# Fitting a nanobody to an Aha1-like domain

The target is the Activator of Hsp90 ATPase homologue 1/2-like C-terminal domain-containing protein from Kribbella, possibly a single domain of it: MQKMTVVVPLRPERATTVFTQALQLEGAVGTRLYDAAGAWRGTVSDWDPARSLSFTWHPDRDPQRADHVTVAFEPVADGTYLHLTTTGDGTYWQELLAELSSRG

The starting binder is a nanobody: QVQLQESGGGLVQAGGSLRLSCAASGRTFSIVVMAWFRQTPGKEREFVAAIVLRDGETLYADSVKGRLTISRGNAKNTVSLQMNVLKPDDTAVYYCAASKIWGSDKVDYWGQGTQVTVSS

Structure prediction before any mutation:
């Protein structure tokens, strides 16, 4: 289990949108995540709008061996903290979150 | 741009104490963790301690547990390192560090360092 946290200068609704757009994700529980070539890489498993999002993550892997990822969106006075946990390797998520935090 | 300024280094006798401070200024909004590293000549920088600025959670290298304490300072984006029962092996340049991400070894900003010398 790897955990990571960044802060963005956006209210929770906008922070959620920026995060989900980076994953090309729209929709509800059961929505599949695809890469640009159309390969299935995950599925939304839980979604509480502007509060948390959970999904499976299996790029280039058997879906039965997926990582489980959860992002919590914590509002603060000047922005939103994104708290991400993954059961797998965190390198992709560290890079994604670092990119989002630099958009201040 | 973020600037880190260390202070409090100097010469101290073995068994003595020092308190280092670091203040971050500039575009500090995205900083979530501050930390201390140290370096002796010819070696890579060694992690000493880190603190999450929002909630005060700390992490220490095993070599310093019980003797060195990181804490948040009175001013926003300020941290200190209380160094007790100092040993000659603690002699090093101590660097303040800051990162935009907690949960990674990545350091986004470094200070210029402050010398700590522990004499026998």
């Amino acid at each position: 289990m790897q955990k990571m946290t960044v802060v963005v200068p956006l209210r929770p609704e906008r922070a959620t949108t920026v995060f989900t757009q980076a994953l090309q994700l729209e929709g509800a529980v059961g929505t599949r995540l695809y890469d640009a070539a159309g390969a299935w890489r995950g599925t939304v498993s839980d979604w509480d709008p502007a509060r948390s999002l959970s999904f499976t993550w299996h790029p280039d892997r058997d879906p039965q061996r997926a990582d489980h990822v959860t992002v919590a969106f914590e509002p603060v006075a000047d922005g939103t903290y994104l708290h991400l946990t993954t059961t797998g390797d965190g390198t992709y998520w560290q890079e994604l979150l670092a990119e989002l935090s630099s958009r201040g | 741009q973020v600037q880190l300024q260390e202070s409090g280094g100097g010469l101290v006798q073995a068994g003595g104490s020092l308190r280092l401070s670091c203040a971050a200024s500039g575009r500090t909004f995205s900083i979530v963790v501050m930390a201390w590293f140290r370096q002796t000549p010819g070696k890579e920088r060694e992690f000493v301690a880190a603190i999450v600025l929002r909630d005060g959670e700390t992490l220490y290298a095993d070599s310093v547990k019980g003797r060195l304490t990181i804490s948040r300072g009175n001013a926003k984006n300020t941290v200190s390192l209380q160094m007790n029962v100092l040993k000659p092996d603690d002699t090093a340049v101590y660097y303040c560090a800051a990162s935009k991400i907690w949960g990674s070894d990545k350091v986004d900003y470094w200070g210029q360092g402050t010398q700590v010398t522990v004499s026998s």

The site spans a target strand from Lys3 to Val8, another carrying Tyr81 and His83, a helix from Gln94 to Arg103, and nearby loops. All structures and changes in binding described here are computed, and none has been checked by measurement. Nanobody numbering is sequential along the chain.

In the binder's CDR1, Phe29 rests against target Val7, Val8, Pro9 and Asp78, and Val32 against Val6 and Val7. In CDR2, Arg54 forms a salt bridge with target Glu74 and leans on Tyr81. In CDR3, Ile101 meets target Met4, Val6 and Gln94. The backbones of binder Trp102 and Gly103 hydrogen-bond to target Thr5 and Gln94 respectively, and binder Ser104 also touches Gln94.

## 1. Phe29Met, Val32Thr and Ser104Phe

What happens when the starting binder takes Phe29Met, Val32Thr and Ser104Phe together?

Prediction: The design is far inferior by the score, and no reliable binding arrangement emerges. Methionine removes the flat ring beside target Pro9, threonine brings a hydroxyl to nonpolar Val6 and Val7, and phenylalanine adds bulk at Gln94. Any of these could be responsible. The starting design remains the running best.

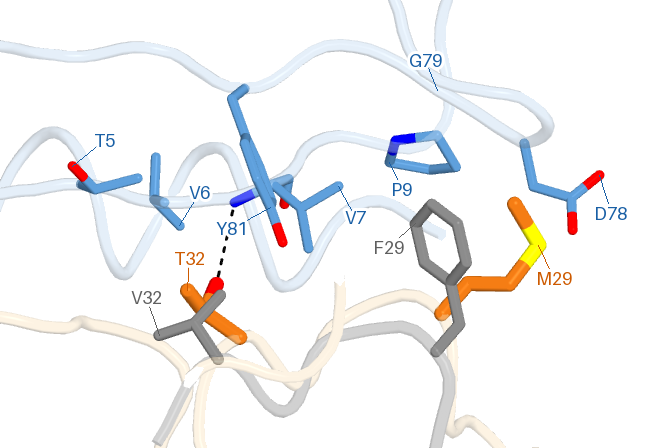
Phe29Met and Val32Thr near target Val6, Val7, Pro9 and Asp78, with old side chains gray, new ones orange and target residues blue. Here and below, any dashes link polar atoms that lie close in one sampled model; the text follows the consensus of the predictions, so the two can differ.

## 2. Gly103Asp

How does the binder respond to Gly103Asp in CDR3?

Prediction: This replacement is predicted to be strongly deleterious, leaving the docking uncertain. Glycine bonds to target Gln94 through its backbone, and having no side chain lets it approach closely and bend unusually. Aspartate may crowd that approach or distort the loop. Glycine stays.

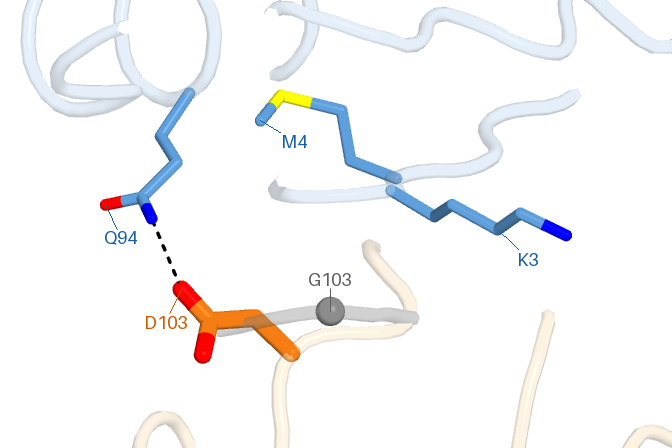
Gly103Asp with target Lys3, Met4 and Gln94.

## 3. Phe29Val, Val32Gly and Gly103Pro

What follows from combining Phe29Val, Val32Gly and Gly103Pro in the binder?

Prediction: By the score, this design is greatly inferior to the running best, with no dependable placement. The CDR1 replacements remove nonpolar surface that covered target Val6 through Pro9. Proline restricts the CDR3 backbone and lacks an amide hydrogen, which could disturb the bond to target Gln94. These effects cannot be separated, and none of the replacements is kept.

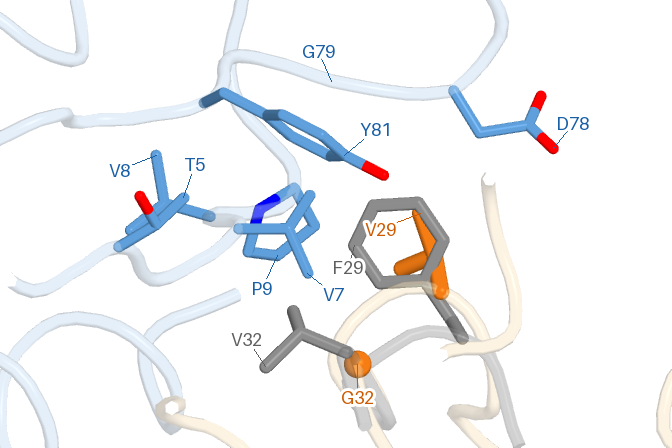
Phe29Val and Val32Gly beside target Val7, Val8, Pro9 and Tyr81.

## 4. Phe29Trp, Gly103His and Ser104Thr

How does the binder fare with Phe29Trp, Gly103His and Ser104Thr?

Prediction: A strongly deleterious effect is expected, and the complex cannot be modelled with confidence. Tryptophan enlarges the ring beside target Pro9, while histidine and threonine add bulk near Gln94. Losing Gly103 is a reasonable suspect after design 2, but it is not isolated here. The starting design stands.

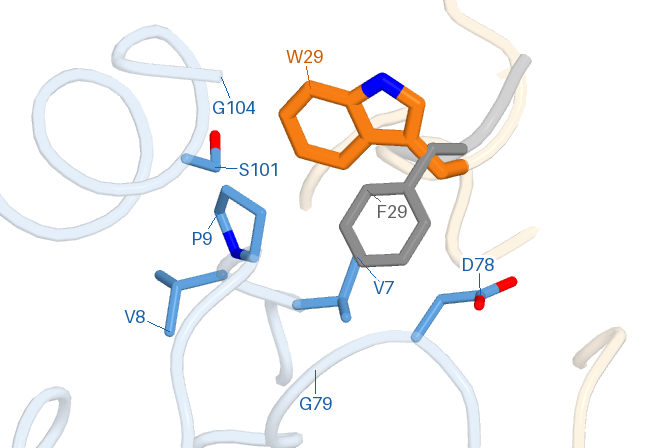
Phe29Trp with target Val7, Val8, Pro9 and Asp78.

## 5. Arg54Phe

What does Arg54Phe do in the binder's CDR2?

Prediction: The design is superior by the score. The salt bridge to target Glu74 disappears, but the new ring keeps the contact with Tyr81 and adds Thr5 and His83. Binder Trp102 also settles against target Thr5. An exposed salt bridge competes with water and often contributes little, so covering these strands with a ring is plausibly worth more. This becomes the running best.

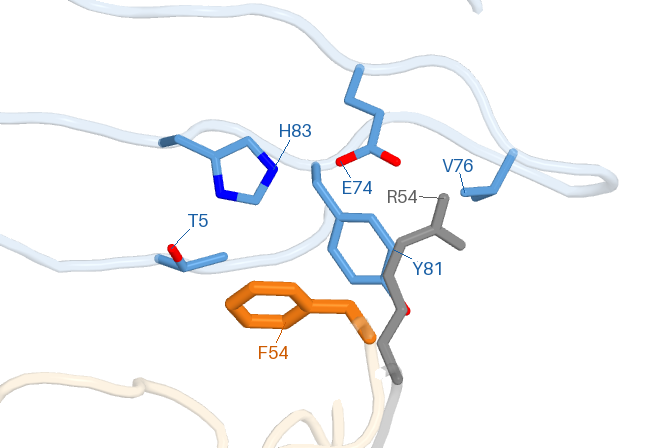
Arg54Phe among target Thr5, Glu74, Tyr81 and His83.

## 6. Phe29Tyr, Trp102Glu and Gly103Ile

With Phe54 in place, what comes of the binder replacements Phe29Tyr, Trp102Glu and Gly103Ile?

Prediction: The combination is predicted to be severely deleterious, and no trustworthy fit is found. Tyrosine adds a hydroxyl near target Pro9 and Asp78, glutamate puts a charge where tryptophan lay against Thr5, and isoleucine branches close to the backbone that bonded to Gln94. No single culprit can be named. Design 5 remains the running best.

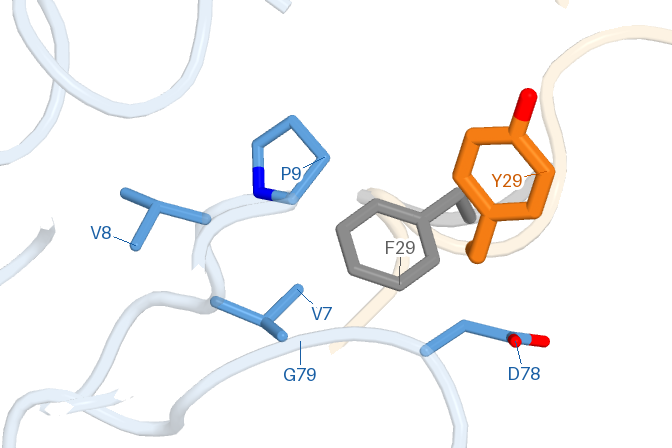
Phe29Tyr, overlaid on the earlier design's pose, with target Val7, Val8, Pro9 and Asp78.

## 7. Lys100Trp

What is the effect of Lys100Trp in the binder's CDR3?

Prediction: The result is far inferior by the score, without a credible docking. Lysine only grazes target Thr5, Val6, Ser101 and Ser102, so lost contacts are an unlikely explanation. A broad, rigid indole may not fit between strand and helix, or may reshape the loop. Lysine is retained.

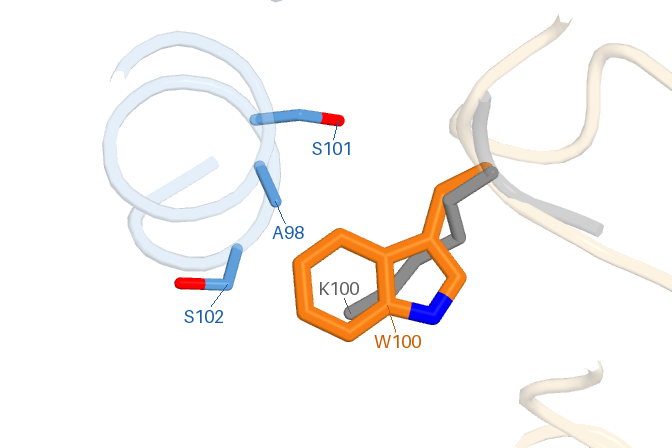
Lys100Trp beside target Ala98, Ser101 and Ser102.

## 8. Ser30Lys, Val32Ile and Phe54Ile

Where do Ser30Lys, Val32Ile and Phe54Ile together take the binder?

Prediction: They are expected to be highly deleterious, with the binder's position left unresolved. Lysine lengthens a residue that only brushed target Val7 and Ser101. Isoleucine adds bulk against target Val6 and Val7 at position 32, and removes the ring facing Tyr81 and His83 at position 54. Their separate effects are unknown, and design 5 carries on.

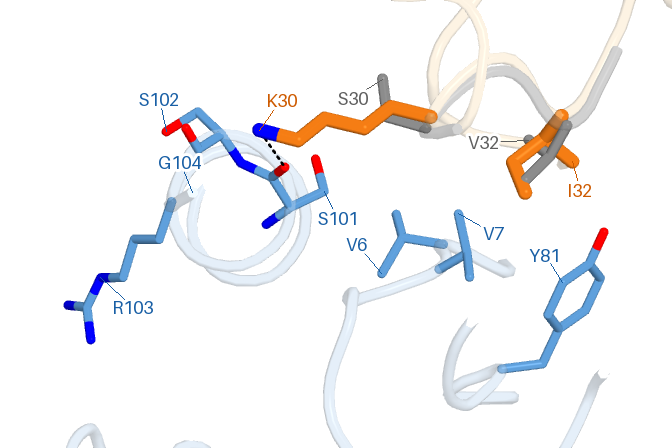
Val32Ile and Ser30Lys with target Val6, Val7, Tyr81 and Ser101.

## 9. Ile101Met

Does Ile101Met in the binder's CDR3 change the fit?

Prediction: It is predicted to be beneficial. Methionine keeps isoleucine's contacts with target Met4, Val6 and Gln94 and extends to Leu97 and Ala98 on the helix, although binder Val32 loses touch with target Val6. The longer, unbranched chain seems better able to fill the nonpolar space between strand and helix. This design is the new running best.

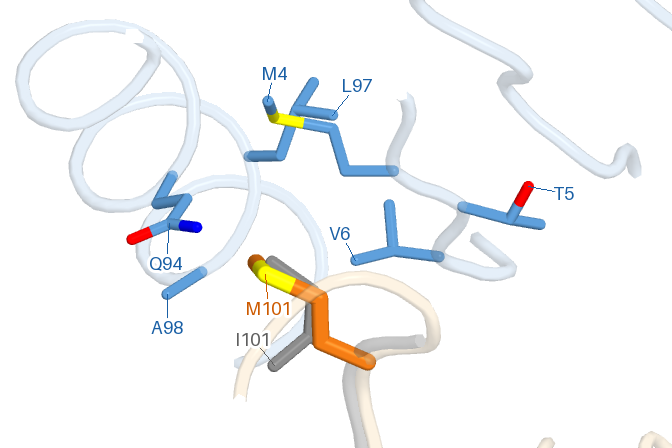
Ile101Met among target Met4, Val6, Gln94, Leu97 and Ala98.

## 10. Ser30Arg, Val52Ala and Ser104Gly

What happens on adding Ser30Arg, Val52Ala and Ser104Gly to the binder?

Prediction: By the score, the design is superior. Where serine skimmed target Val7, arginine lies along Val7 and Pro9 and hydrogen-bonds to the backbone of Ser101 and Arg103. Positive side chains often suit the exposed carbonyls at a helix end.

Binder position 52 has no lasting target contact before or after, and position 104 is marginal to Gln94 either way. Binder Glu57 also gains a salt bridge with target Lys3. Arg30 offers the most visible explanation, but the credit belongs to the group, and all three replacements enter the running best.

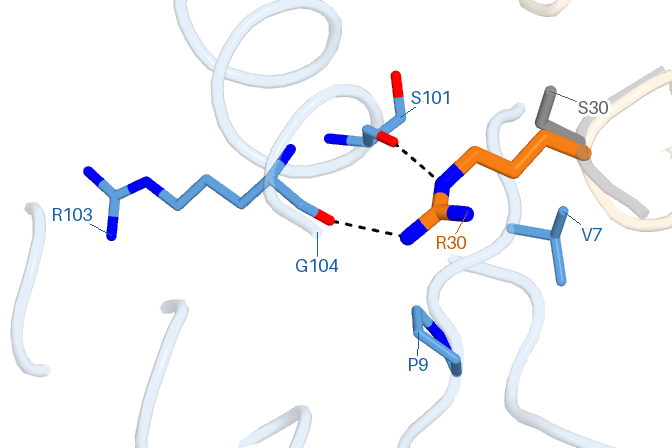
Ser30Arg with target Val7, Pro9, Ser101 and Arg103.

## 11. Met101Ile

In this new background, what does the binder's Met101Ile reversal do?

Prediction: The reversal is predicted to be deleterious. Isoleucine touches target Met4, Val6 and Gln94 but gives up methionine's contacts with Leu97 and Ala98. Together with design 9, this suggests that reaching farther along the helix matters. Methionine stays.

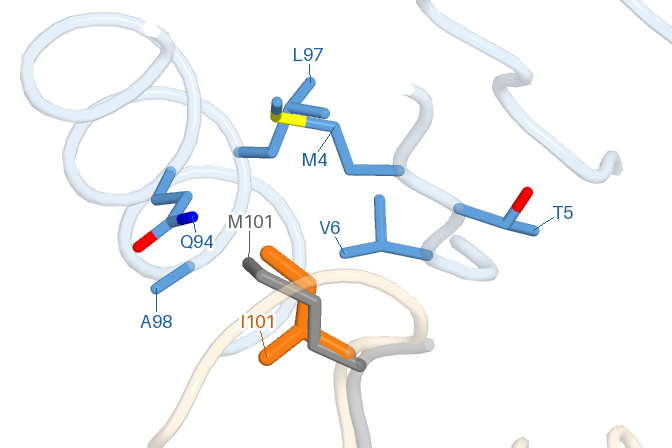
Met101Ile with target Met4, Val6, Gln94, Leu97 and Ala98.

## 12. Trp102Ser

What is the consequence of Trp102Ser in the binder's CDR3?

Prediction: This design is inferior by the score. The backbone-to-backbone hydrogen bond with target Thr5 survives, while the salt bridge between binder Glu57 and target Lys3 is lost. Tryptophan may help hold the neighboring loops in place, though its own contacts do not explain the result. Design 10 remains the running best.

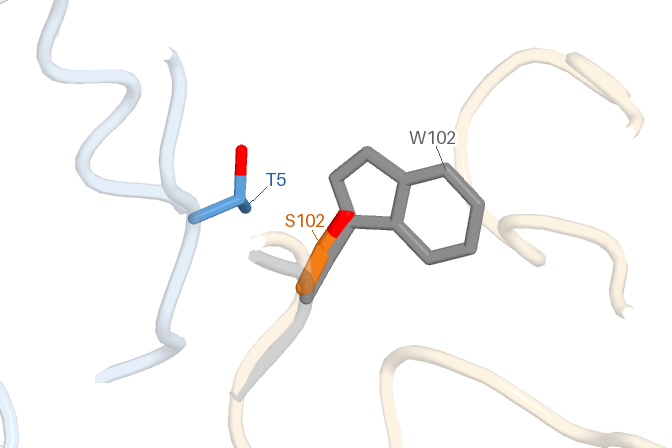
Trp102Ser beside target Thr5.

## 13. Met101Ser

How does serine compare at binder position 101, in Met101Ser?

Prediction: The replacement is predicted to be strongly deleterious, and no convincing complex forms in the model. Small, polar serine probably cannot cover target Val6, Gln94, Leu97 and Ala98 as methionine does. The order of methionine, then isoleucine, then serine fits a need for both nonpolar character and reach. Met101 is kept.

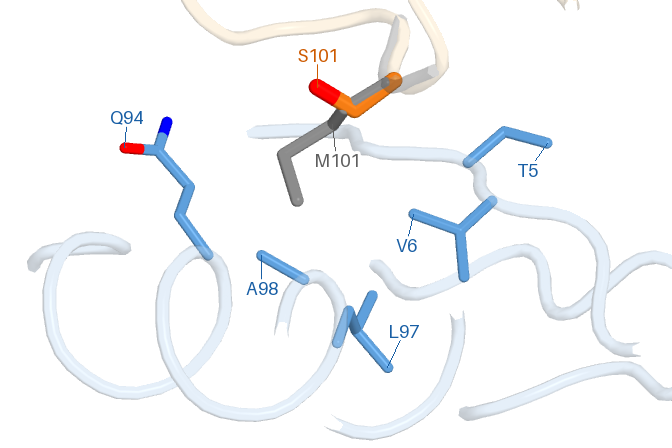
Met101Ser with target Val6, Gln94, Leu97 and Ala98.

## 14. Val32Arg

What does Val32Arg bring to the binder's CDR1?

Prediction: The design is far inferior by the score, with its docking in doubt. In the running best, valine nestles against target Val7 and Tyr81. Arginine probably needs more room than this spot offers, and its charge would be costly to bury. Valine remains.

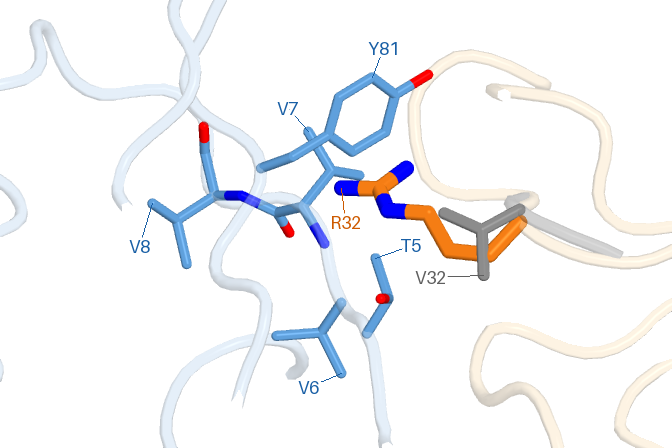
Val32Arg, overlaid on the earlier design's pose, with target Val6, Val7 and Tyr81.

## 15. Lys100His

What follows from Lys100His in the binder's CDR3?

Prediction: A beneficial effect is predicted. Like lysine, histidine only grazes target Thr5 and Val6, and it also brushes Ser101. Binder Arg30 meanwhile loses its contact with target Val7 and its bond to Arg103, so the contacts do not account for the gain. A compact, mostly uncharged ring may fit more easily than either lysine or tryptophan. This becomes the running best.

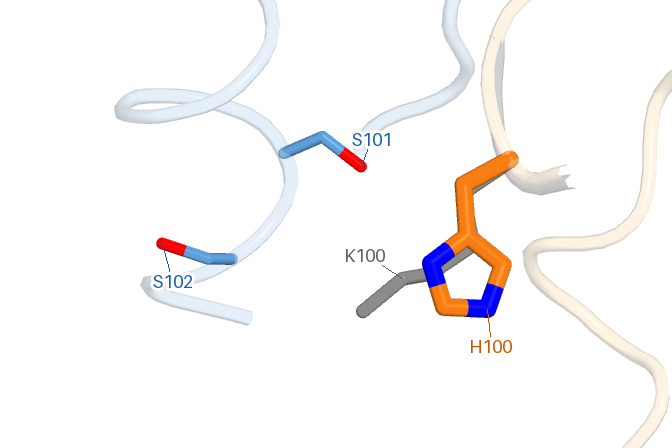
Lys100His near target Ser101 and Ser102.

## 16. Arg30Tyr

How does Arg30Tyr play out in the binder's CDR1?

Prediction: The replacement is predicted to be about neutral. Arginine's hydrogen bond to the backbone of target Ser101 gives way to a ring resting on Pro9 and Ser101. The two kinds of contact appear roughly interchangeable here. Design 15 remains the running best, with Arg30.

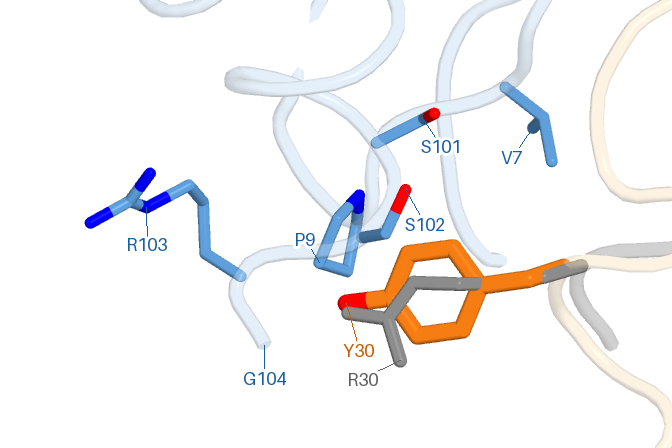
Arg30Tyr with target Val7, Pro9 and Ser101.

## 17. Val32Leu

What results from Val32Leu in the binder's CDR1?

Prediction: By the score, it is inferior to the running best. Leucine keeps valine's current contacts with target Val6, Val7 and Tyr81 and adds Thr5, while binder Arg30 regains target Val7. More contact need not mean a better fit: as with arginine, the longer side chain may crowd a confined spot. Valine is retained.

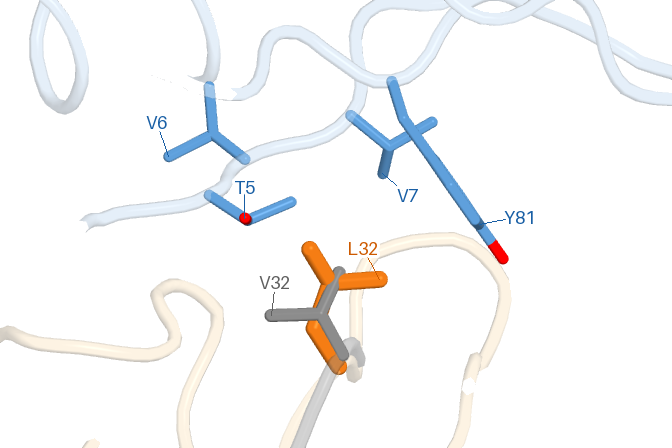
Val32Leu among target Thr5, Val6, Val7 and Tyr81.

## What the predictions favor

The overall best is design 15, which carries Ser30Arg, Val52Ala, Arg54Phe, Lys100His, Ile101Met and Ser104Gly. It is far superior to the start by the score, and its interface is modelled with confidence.

Its sequence is: QVQLQESGGGLVQAGGSLRLSCAASGRTFRIVVMAWFRQTPGKEREFVAAIALFDGETLYADSVKGRLTISRGNAKNTVSLQMNVLKPDDTAVYYCAASHMWGGDKVDYWGQGTQVTVSS

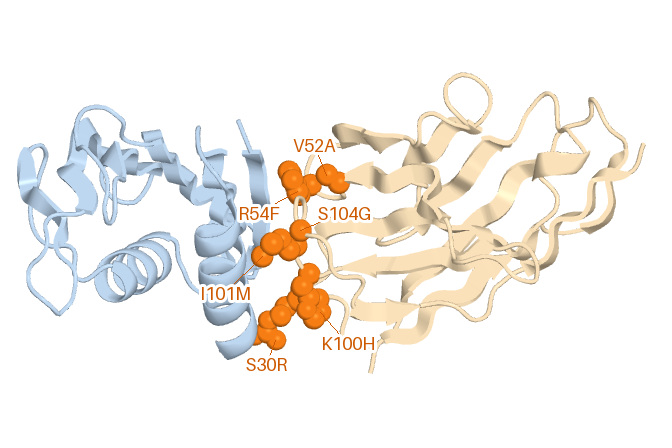
The whole final complex, with the target pale blue, the binder pale orange and side chains that differ from the start as orange spheres.

The predictions favor nonpolar side chains closely matched to the target's strands and adjoining helix. Binder position 101 prefers a long, flexible methionine reaching from target Met4 and Val6 to Gln94, Leu97 and Ala98. At binder position 54, an aromatic ring over target Thr5, Tyr81 and His83 is favored over a salt bridge. Compact Val32 suits target Val6, Val7 and Tyr81. Binder Phe29 covers target Val7, Val8, Pro9 and Asp78, although it is never replaced alone, so its importance is less certain.

Backbone hydrogen bonds from binder Trp102 to target Thr5 and from binder Gly103 to target Gln94 anchor CDR3, and the predictions favor keeping both residues. Toward the edge, binder position 30 accepts arginine or tyrosine, and position 100 does best with histidine among the residues tried.

On the binder, the predictions argue against longer or charged side chains at 32, tryptophan at 100, shorter or polar residues at 101, a small residue at 102, and giving up glycine at 103.